# Reading a nanobody interface, mutation by mutation

How does a binder fit a surface where charged side chains, exposed backbone and proline rings lie side by side? Polar groups need partners to replace the water they lose, while nonpolar ones need a close fit. This is the problem that a bacterial pyridoxal phosphate homeostasis protein poses for a nanobody.

Target sequence: MSGSVAERLASVRERVAAACARAGRPVESVTLVAVSKLKPADLIREAYAAGQRDFGENYAQELRDKAAELEDLEGLRWHAIGALQTNKVKYVARAAGAFHALDRLEVARELSKRREGAPPLPVYVEVNVGGESTKSGRRPTRSASSWMRSAPCRPPGGGADGAAAPTEEEARARADFQALRELARVHGLPGLSMGTTHDFEWAIEEGATVVRVGTAIFGERALKSP

Starting nanobody: DVQLVESGGGLVQAGGSLRLSCAASGFDFGYYDMYWGRQAPGKGREWVSFIMKNGFFIAYASSVKGRFTISRDNAKNTLYLQMNNLKPEDTALYYCAKQNTGHINGLKDSWGQGTQVTVSS

Backbone model:
């Protein structure tokens, strides 16, 4: 066992702060989202007690159920980070405080419909940097500002020698993050949701405003419901 | 106890400006998203402007967009609303609100007592 959730969260926060310092960025410019999919509510309560307020859920009904169970935790913001079918929008439309996988206009319309009379939901438009034009989504007109997400998760990398160039793995990750940053700049998008457990420090150095970390906080094994 | 104390309201001519402030105490202000709401005479409460704890996401109701500017100073535990080009329909009791549920939920959010804004034609 590599420590409590509270200890692992503190370690991740120190790594976030260090990456921000290396990049000359204030720590508050980066939001850490603790990815809690398939984890019991007790682990979420432990992270909350340690100061975590942003939690990510991949599955719409799990997000709804956890939001209801944990409604006593003030200031907790749910991030819907998984792909969302139109018929599942109802589960997250009013329970989530952000949505990170907008890839279709139908989803954007359903979100707007379900949130009529409420402020826009912050959304991130999903972009495939390797297949730009075929994966570009349409922007929501009413729900939120447009954002970007990172390339796939990679294992942690490191330099090999004293004057070492970055590993090929690090170079590829940074190239993907740089491509996302440039797309955001060109389109005037302020947010970059990119970087996960294996590459979030590199993502922060490349300008990420949101990083989504699961296993480094909660461990690799999903726990059965108690 | 959570306390939210609004100030800066008053009587102003149409086309004028006011700056509202909300002094917050009793909670860690920098950890919470905040918003302004208002209630006009004979109407329900409506949200006016929203700002995330880190300032990266800001939203305005369509009726005030381009005229109002929300801001926060987390070091001073203070929320602001700069209101320009005021119109008679902006007349309302303006409330500072702490978002308790990760989305706007007036029944579960914490509200101040409000500051009156009256815009004469």
């Amino acid at each position: 066992m590599s420590g409590s959730v509270a200890e692992r969260l503190a370690s991740v926060r120190e790594r976030v702060a260090a990456a921000c310092a290396r990049a000359g960025r204030p720590v508050e410019s980066v939001t850490l989202v603790a990815v809690s999919k398939l984890k019991p509510a007790d682990l979420i309560r432990e992270a909350y007690a340690a100061g975590q307020r942003d939690f990510g859920e991949n599955y719409a009904q799990e997000l709804r159920d956890k939001a209801a169970e944990l409604e006593d935790l003030e200031g907790l913001r749910w991030h819907a980070i998984g792909a969302l079918q139109t018929n599942k929008v109802k589960y997250v439309a009013r329970a989530a405080g952000a949505f990170h996988a907008l890839d279709r206009l139908e989803v954007a319309r359903e979100l707007s419909k379900r949130r009529e009379g409420a402020p826009p939901l912050p959304v991130y438009v999903e972009v495939n940097v390797g297949g730009e034009s075929t994966k570009s989504g349409r922007r929501p007109t009413r729900s939120a500002s447009s954002w970007m997400r990172s390339a796939p998760c990679r294992p942690p990398g490191g330099g090999a020698d004293g004057a070492a160039a970055p590993t090929e793995e690090e170079a590829r990750a940074r190239a993907d993050f740089q491509a996302l940053r440039e797309l955001a700049r060109v389109h005037g998008l302020p947010g970059l949701s990119m970087g996960t457990t294996h590459d979030f420090e590199w993502a922060i150095e490349e300008g990420a405003t949101v990083v989504r970390v699961g296993t480094a906080i909660f461990g690799e094994r999903a726990l059965k419901s108690p | 106890d959570v306390q939210l104390v609004e100030s800066g309201g008053g009587l102003v001519q149409a086309g004028g400006s006011l700056r509202l402030s909300c002094a917050a105490s009793g909670f860690d202000f920098g950890y919470y998203d905040m918003y302004w709401g208002r209630q006009a005479p004979g109407k329900g409460r409506e949200w006016v402007s929203f700002i995330m704890k880190n300032g990266f996401f800001i939203a305005y109701a369509s009726s005030v967009k381009g005229r109002f500017t929300i801001s926060r100073d987390n070091a001073k535990n203070t929320l602001y609303l700069q209101m320009n080009n005021l119109k008679p329909e902006d007349t309302a009791l303006y409330y500072c609100a702490k978002q308790n549920t990760g989305h706007i939920n007036g029944l579960k959010d914490s509200w101040g007592q409000g500051t009156q804004v009256t815009v004469s034609s």

All structures and binding effects here are computed, not measured. Numbering runs sequentially along each chain rather than by an antibody scheme. Each round mutates the reference, the best design so far, and is judged against it.

## Round 1: Q99F

Q99, in the binder's CDR3 loop, only grazes target G75. What does phenylalanine do in its place?

Result: Predicted affinity is higher, and Q99F enters the reference. F99 rests against target P119, and the pose shifts, giving up backbone hydrogen bonds to target G75 and L76. Aromatic rings pair well with proline, which probably outweighs those losses.

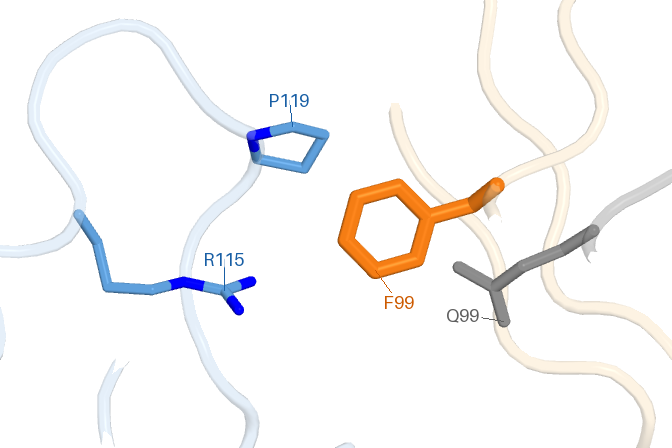
Q99F near target R115 and P119, with the old side chain gray, the new one orange and target residues blue. In every panel, a dashed line is a polar contact in that particular model; the description keeps to bonds found in a majority of the models.

## Round 2: T101N and G106P

In CDR3, T101 hydrogen-bonds to the backbone of target L76 and touches G97, while binder G106 has no lasting partner. How do asparagine and proline fare?

Result: The pair is expected to help, and both carry forward. N101 hydrogen-bonds to target R77 and the G75 backbone. P106 makes no steady contact but may stiffen the loop; neither mutation can be credited alone.

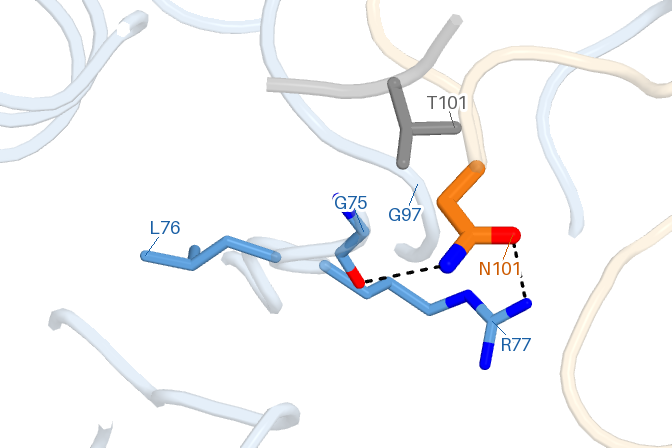
T101N beside target G75, L76, R77 and G97.

## Round 3: K98Y and H103E

CDR3's K98 forms a salt bridge with target E74, and its H103 touches target A95. What follows from tyrosine and glutamate?

Result: Predicted affinity is far lower. Y98 hydrogen-bonds to E74 and E103 pairs with target R94, but binder N101 lets go of target R77. The new salt bridge apparently cannot repay the combined losses.

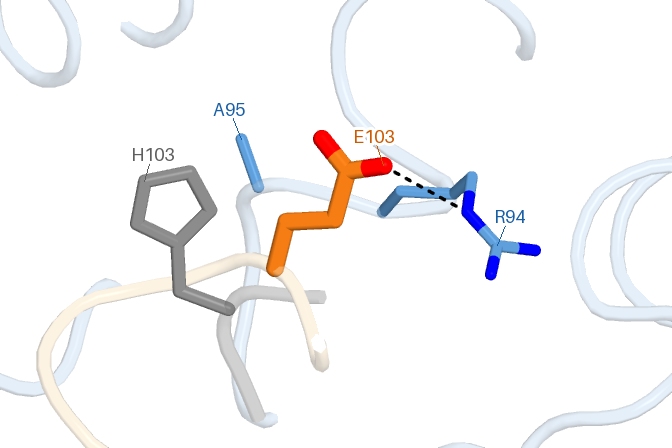
H103E beside target R94 and A95.

## Round 4: I58W

I58, in CDR2, has no consistent contact with the target. Does a bulky tryptophan matter here?

Result: Predicted affinity is about the same, so the reference stands. W58 finds no partner either, which likely explains the indifference.

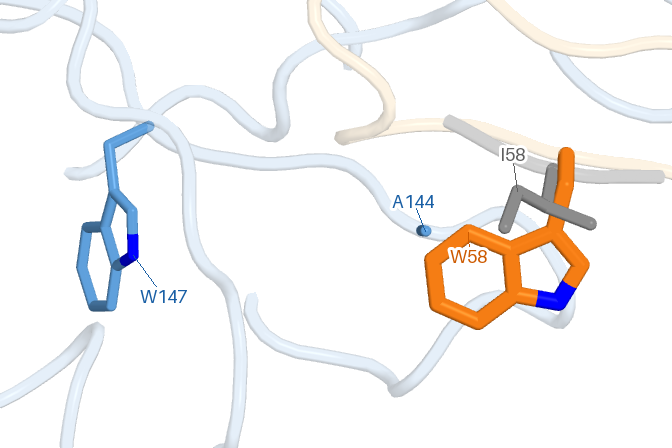
I58W with target A144 and W147.

## Round 5: F99A

Binder F99 lies against target P119. What happens when it is trimmed to alanine?

Result: The mutation is expected to hurt. A99 holds no steady contact, and binder Y31 loses target R53. Together with round 1, this suggests that the ring itself matters, beyond simply removing glutamine.

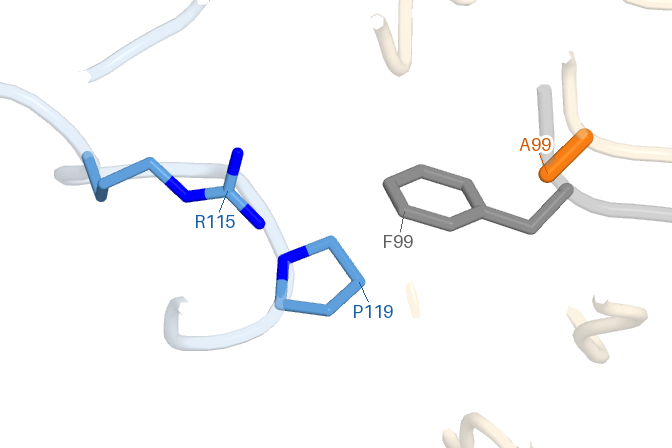
F99A near target R115 and P119.

## Round 6: F57W and G102A

CDR2's F57 covers target P120, P122 and A144, while the backbone of CDR3's G102 hydrogen-bonds to target R115. What if both grow?

Result: Predicted affinity falls sharply. W57 reaches more target residues, including W147 and M148, and A102 bonds to the target L76 backbone. However, binder Y31 loses target R53, and N101 loses its hydrogen bond to target R77. Added bulk may disturb the fit elsewhere.

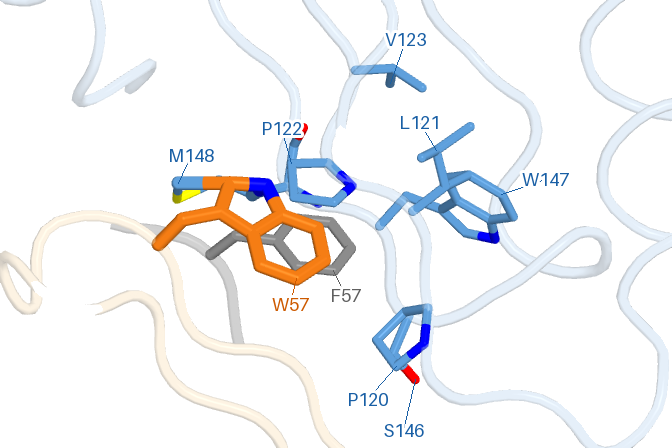
F57W among target P120, L121, P122, W147 and M148.

## Round 7: I58Y and N101Y

Binder I58 has no steady partner, whereas N101 hydrogen-bonds to target G75 and R77. How do two tyrosines compare?

Result: They are expected to hurt greatly. Y101 still bonds to R77 and also touches target A96 and G97, but the pose shifts. Since position 58 tolerates tryptophan, Y101 is the likelier cause, though it is not tested alone.

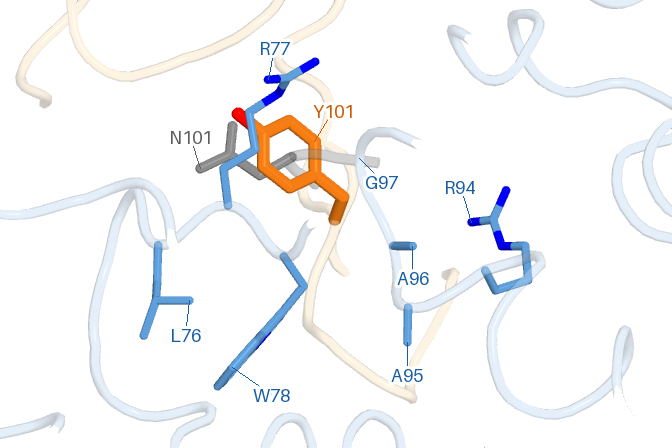
N101Y near target R77, A96 and G97, with the old binder overlaid on the new pose.

## Round 8: Y32R

In CDR1, Y32 hydrogen-bonds to target E74 and leans on G75. What does a positive charge do beside that glutamate?

Result: Predicted affinity is lower, although R32 forms a salt bridge with E74 and still touches G75. Perhaps the charge pair does not cover the cost of dehydrating and ordering a flexible arginine.

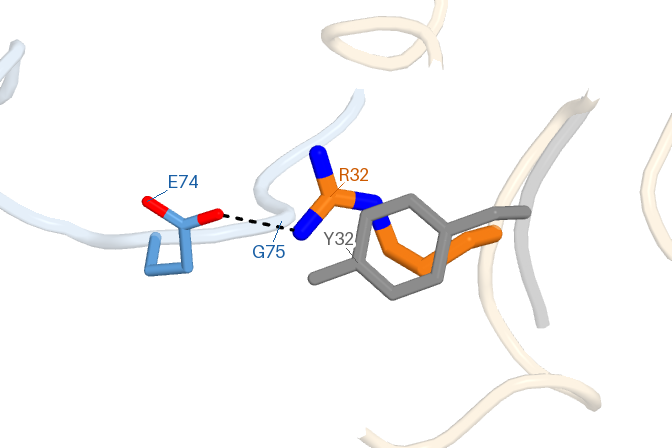
Y32R beside target E74 and G75.

## Round 9: K53Y

CDR2's K53 makes a salt bridge with target D54 while lying against positively charged target R77. How does neutral tyrosine change the balance?

Result: K53Y is expected to help and joins the reference. Y53 hydrogen-bonds to target T31 and rests on R77. Those contacts, with relief from charge repulsion, plausibly outweigh the lost salt bridge.

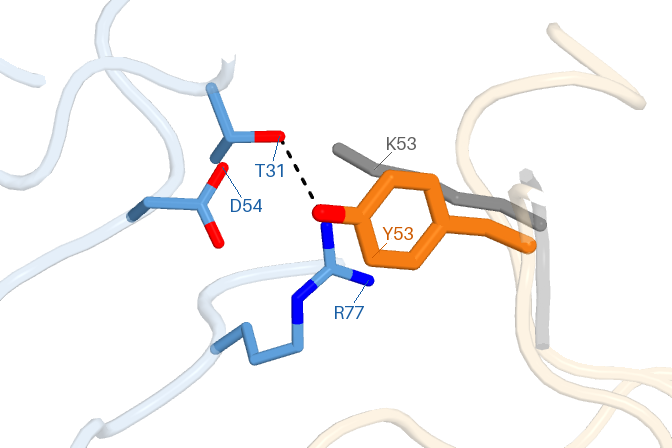
K53Y among target T31, D54 and R77.

## Round 10: F56R

F56, in CDR2, sits on target P190, G191 and T209. What does arginine make of this patch?

Result: Predicted affinity is much lower. R56 leaves those residues and hydrogen-bonds to the backbone of target S29, probably a poor exchange for the ring's packing.

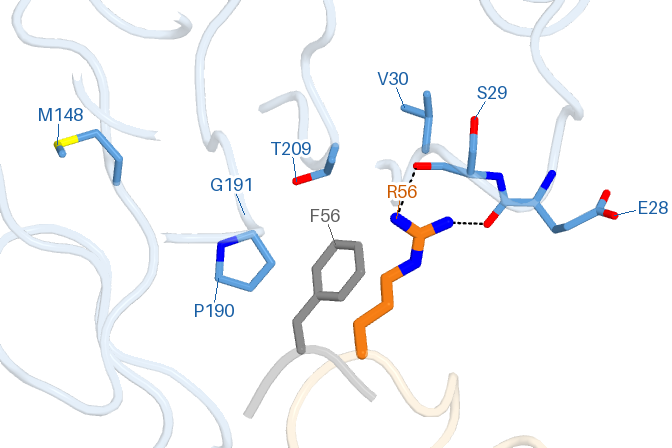
F56R with target S29, P190, G191 and T209.

## Round 11: F56W

What if binder F56, on that same patch of target P190, G191 and T209, becomes tryptophan?

Result: This is expected to hurt, though less than arginine. W56 keeps all three partners, so the contacts do not explain the drop. The patch may simply fit the smaller ring better.

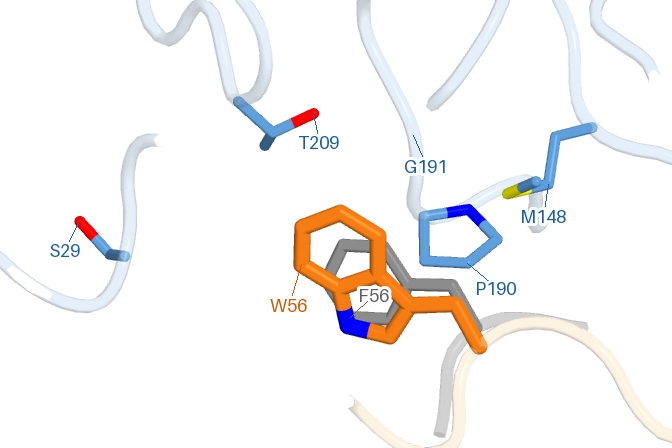
F56W with target P190, G191 and T209.

## Round 12: A59E

CDR2's small A59 touches target P120. How does glutamate fare there?

Result: Predicted affinity drops steeply. E59 still touches P120, while binder F57 loses target L121. A carboxylate beside proline probably sheds water without gaining a compensating charge.

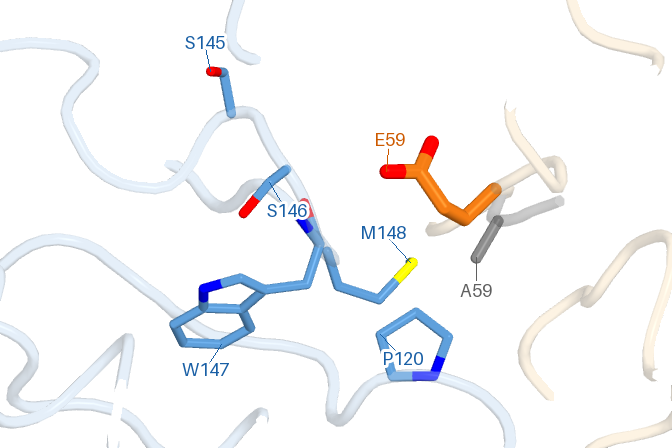
A59E near target P120 and S145 through M148.

## Round 13: F56T and G102I

Binder F56 covers the target's P190 patch, while G102 only brushes target R94 through G97 and R115. What comes of shrinking one and enlarging the other?

Result: The combination is expected to hurt badly. T56 scarcely reaches P190, I102 meets target E71 and L76, and the pose shifts, with binder F57 leaving target P120. Either lost packing or added bulk could be responsible.

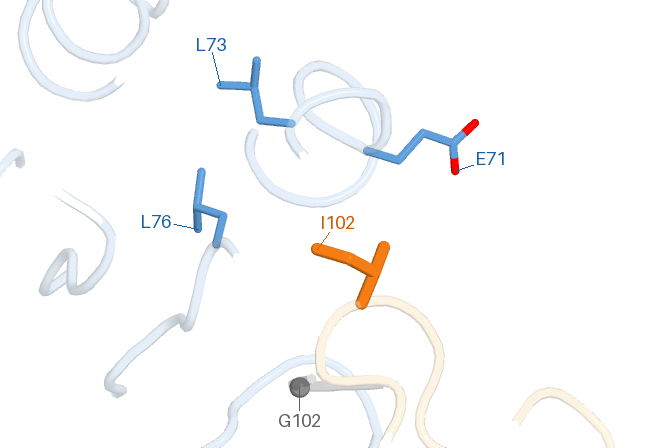
G102I near target E71, L73 and L76, with the old binder overlaid on the new pose.

## Round 14: I104V

CDR3's I104 nestles against target R94, R115 and A118, sharing a backbone-to-backbone hydrogen bond with R94. Does one carbon fewer matter?

Result: Predicted affinity is essentially unchanged, and the reference keeps I104. Valine preserves all these contacts, suggesting that either branched hydrophobic side chain suffices.

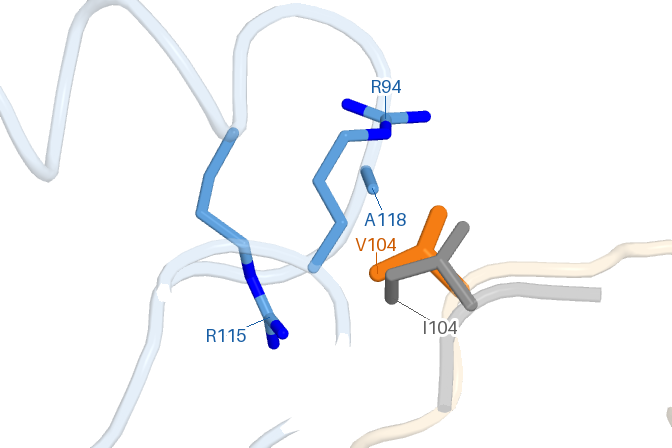
I104V among target R94, R115 and A118.

## Round 15: Y53E

Binder Y53 hydrogen-bonds to target T31 and lies along R77. What does a negative charge do beside that arginine?

Result: Predicted affinity is lower. E53 forms a salt bridge with R77 but loses T31. Tyrosine outranks both charges tried here, likely because it combines packing with a hydrogen bond.

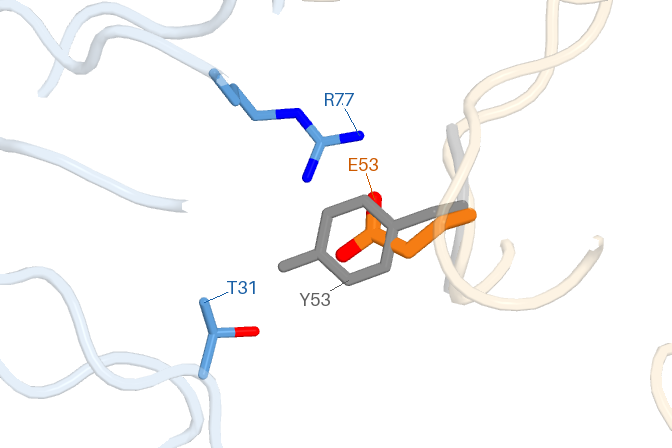
Y53E beside target T31 and R77.

## Round 16: H103F

In the current reference, CDR3's H103 only skims target R94 and A95. What does a nonpolar ring change?

Result: It is expected to make little difference, so H103 stays. F103 contacts target A67, A68 and A95, but this extra packing apparently brings no net benefit.

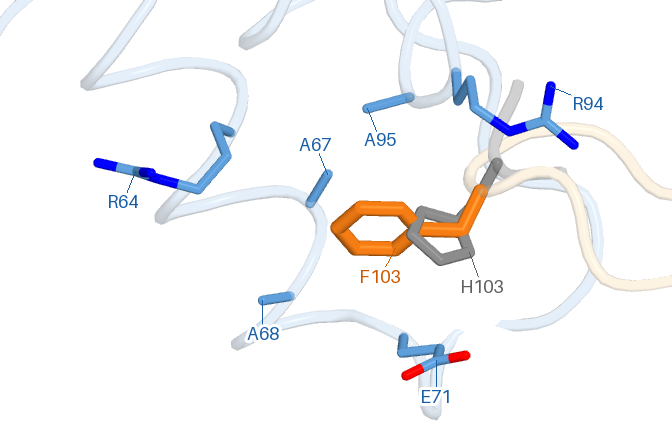
H103F near target A67, A68, R94 and A95.

## Round 17: I104E

Binder I104 contacts target A118 and two arginines, R94 and R115. How does glutamate suit these neighbors?

Result: Predicted affinity is far lower. E104 makes only glancing contact with target R64 and R94, the backbone hydrogen bond disappears, and the pose shifts. The arginines seem to offer this position their nonpolar stems more than their charges.

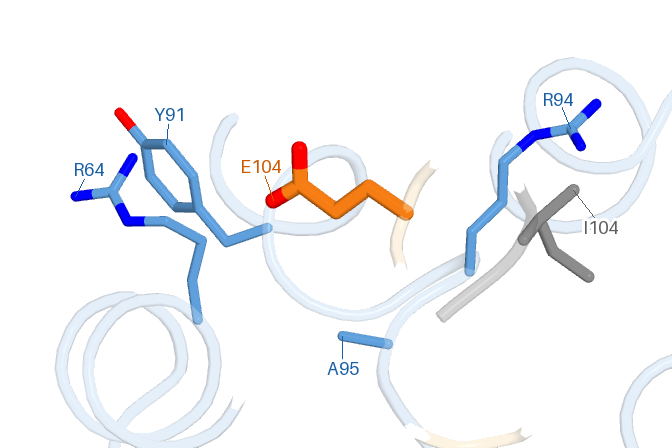
I104E near target R64, Y91, R94 and A95, with the old binder overlaid on the new pose.

## What does this target want?

The best design carries K53Y, Q99F, T101N and G106P. Its predicted affinity is far higher than that of the start, and its interface is modelled with confidence.

Final nanobody: DVQLVESGGGLVQAGGSLRLSCAASGFDFGYYDMYWGRQAPGKGREWVSFIMYNGFFIAYASSVKGRFTISRDNAKNTLYLQMNNLKPEDTALYYCAKFNNGHINPLKDSWGQGTQVTVSS

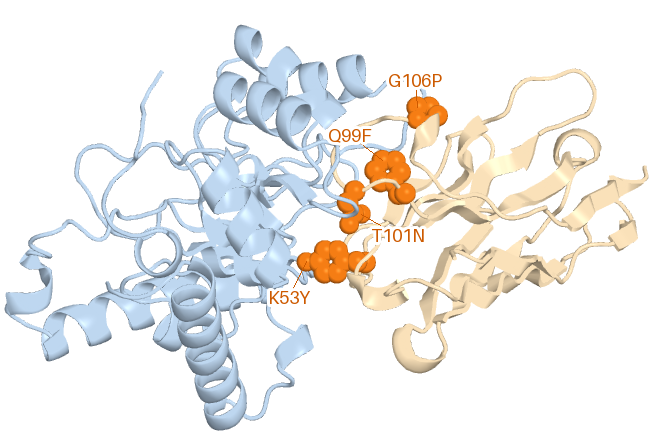
The final complex, with the target pale blue, the binder pale orange and side chains that differ from the start as orange spheres.

The predictions favor nonpolar cover for the target's prolines. Binder W47, F50, M52, F57, A59 and F99 cover target P119 through P122, and binder F56 covers target P190. Phenylalanine is the best residue tried at 56 and 99, and alanine is much preferred to glutamate at 59.

Around target R77, they favor binder Y53 and N101, the latter introduced together with P106. Position 104 calls for isoleucine or valine against target R94 and R115. Binder Y31, Y32 and K98 hold the polar edge at target R53, G75 and E74, while binder positions 58 and 103 each accept an aromatic replacement without gain.

The predictions disfavor charges at binder positions 56, 59 and 104, and trading Y32 or Y53 for a salt bridge. Tryptophan at 56 also fares worse, as does extra bulk at 57, 101 and 102, although those three are enlarged only alongside another mutation.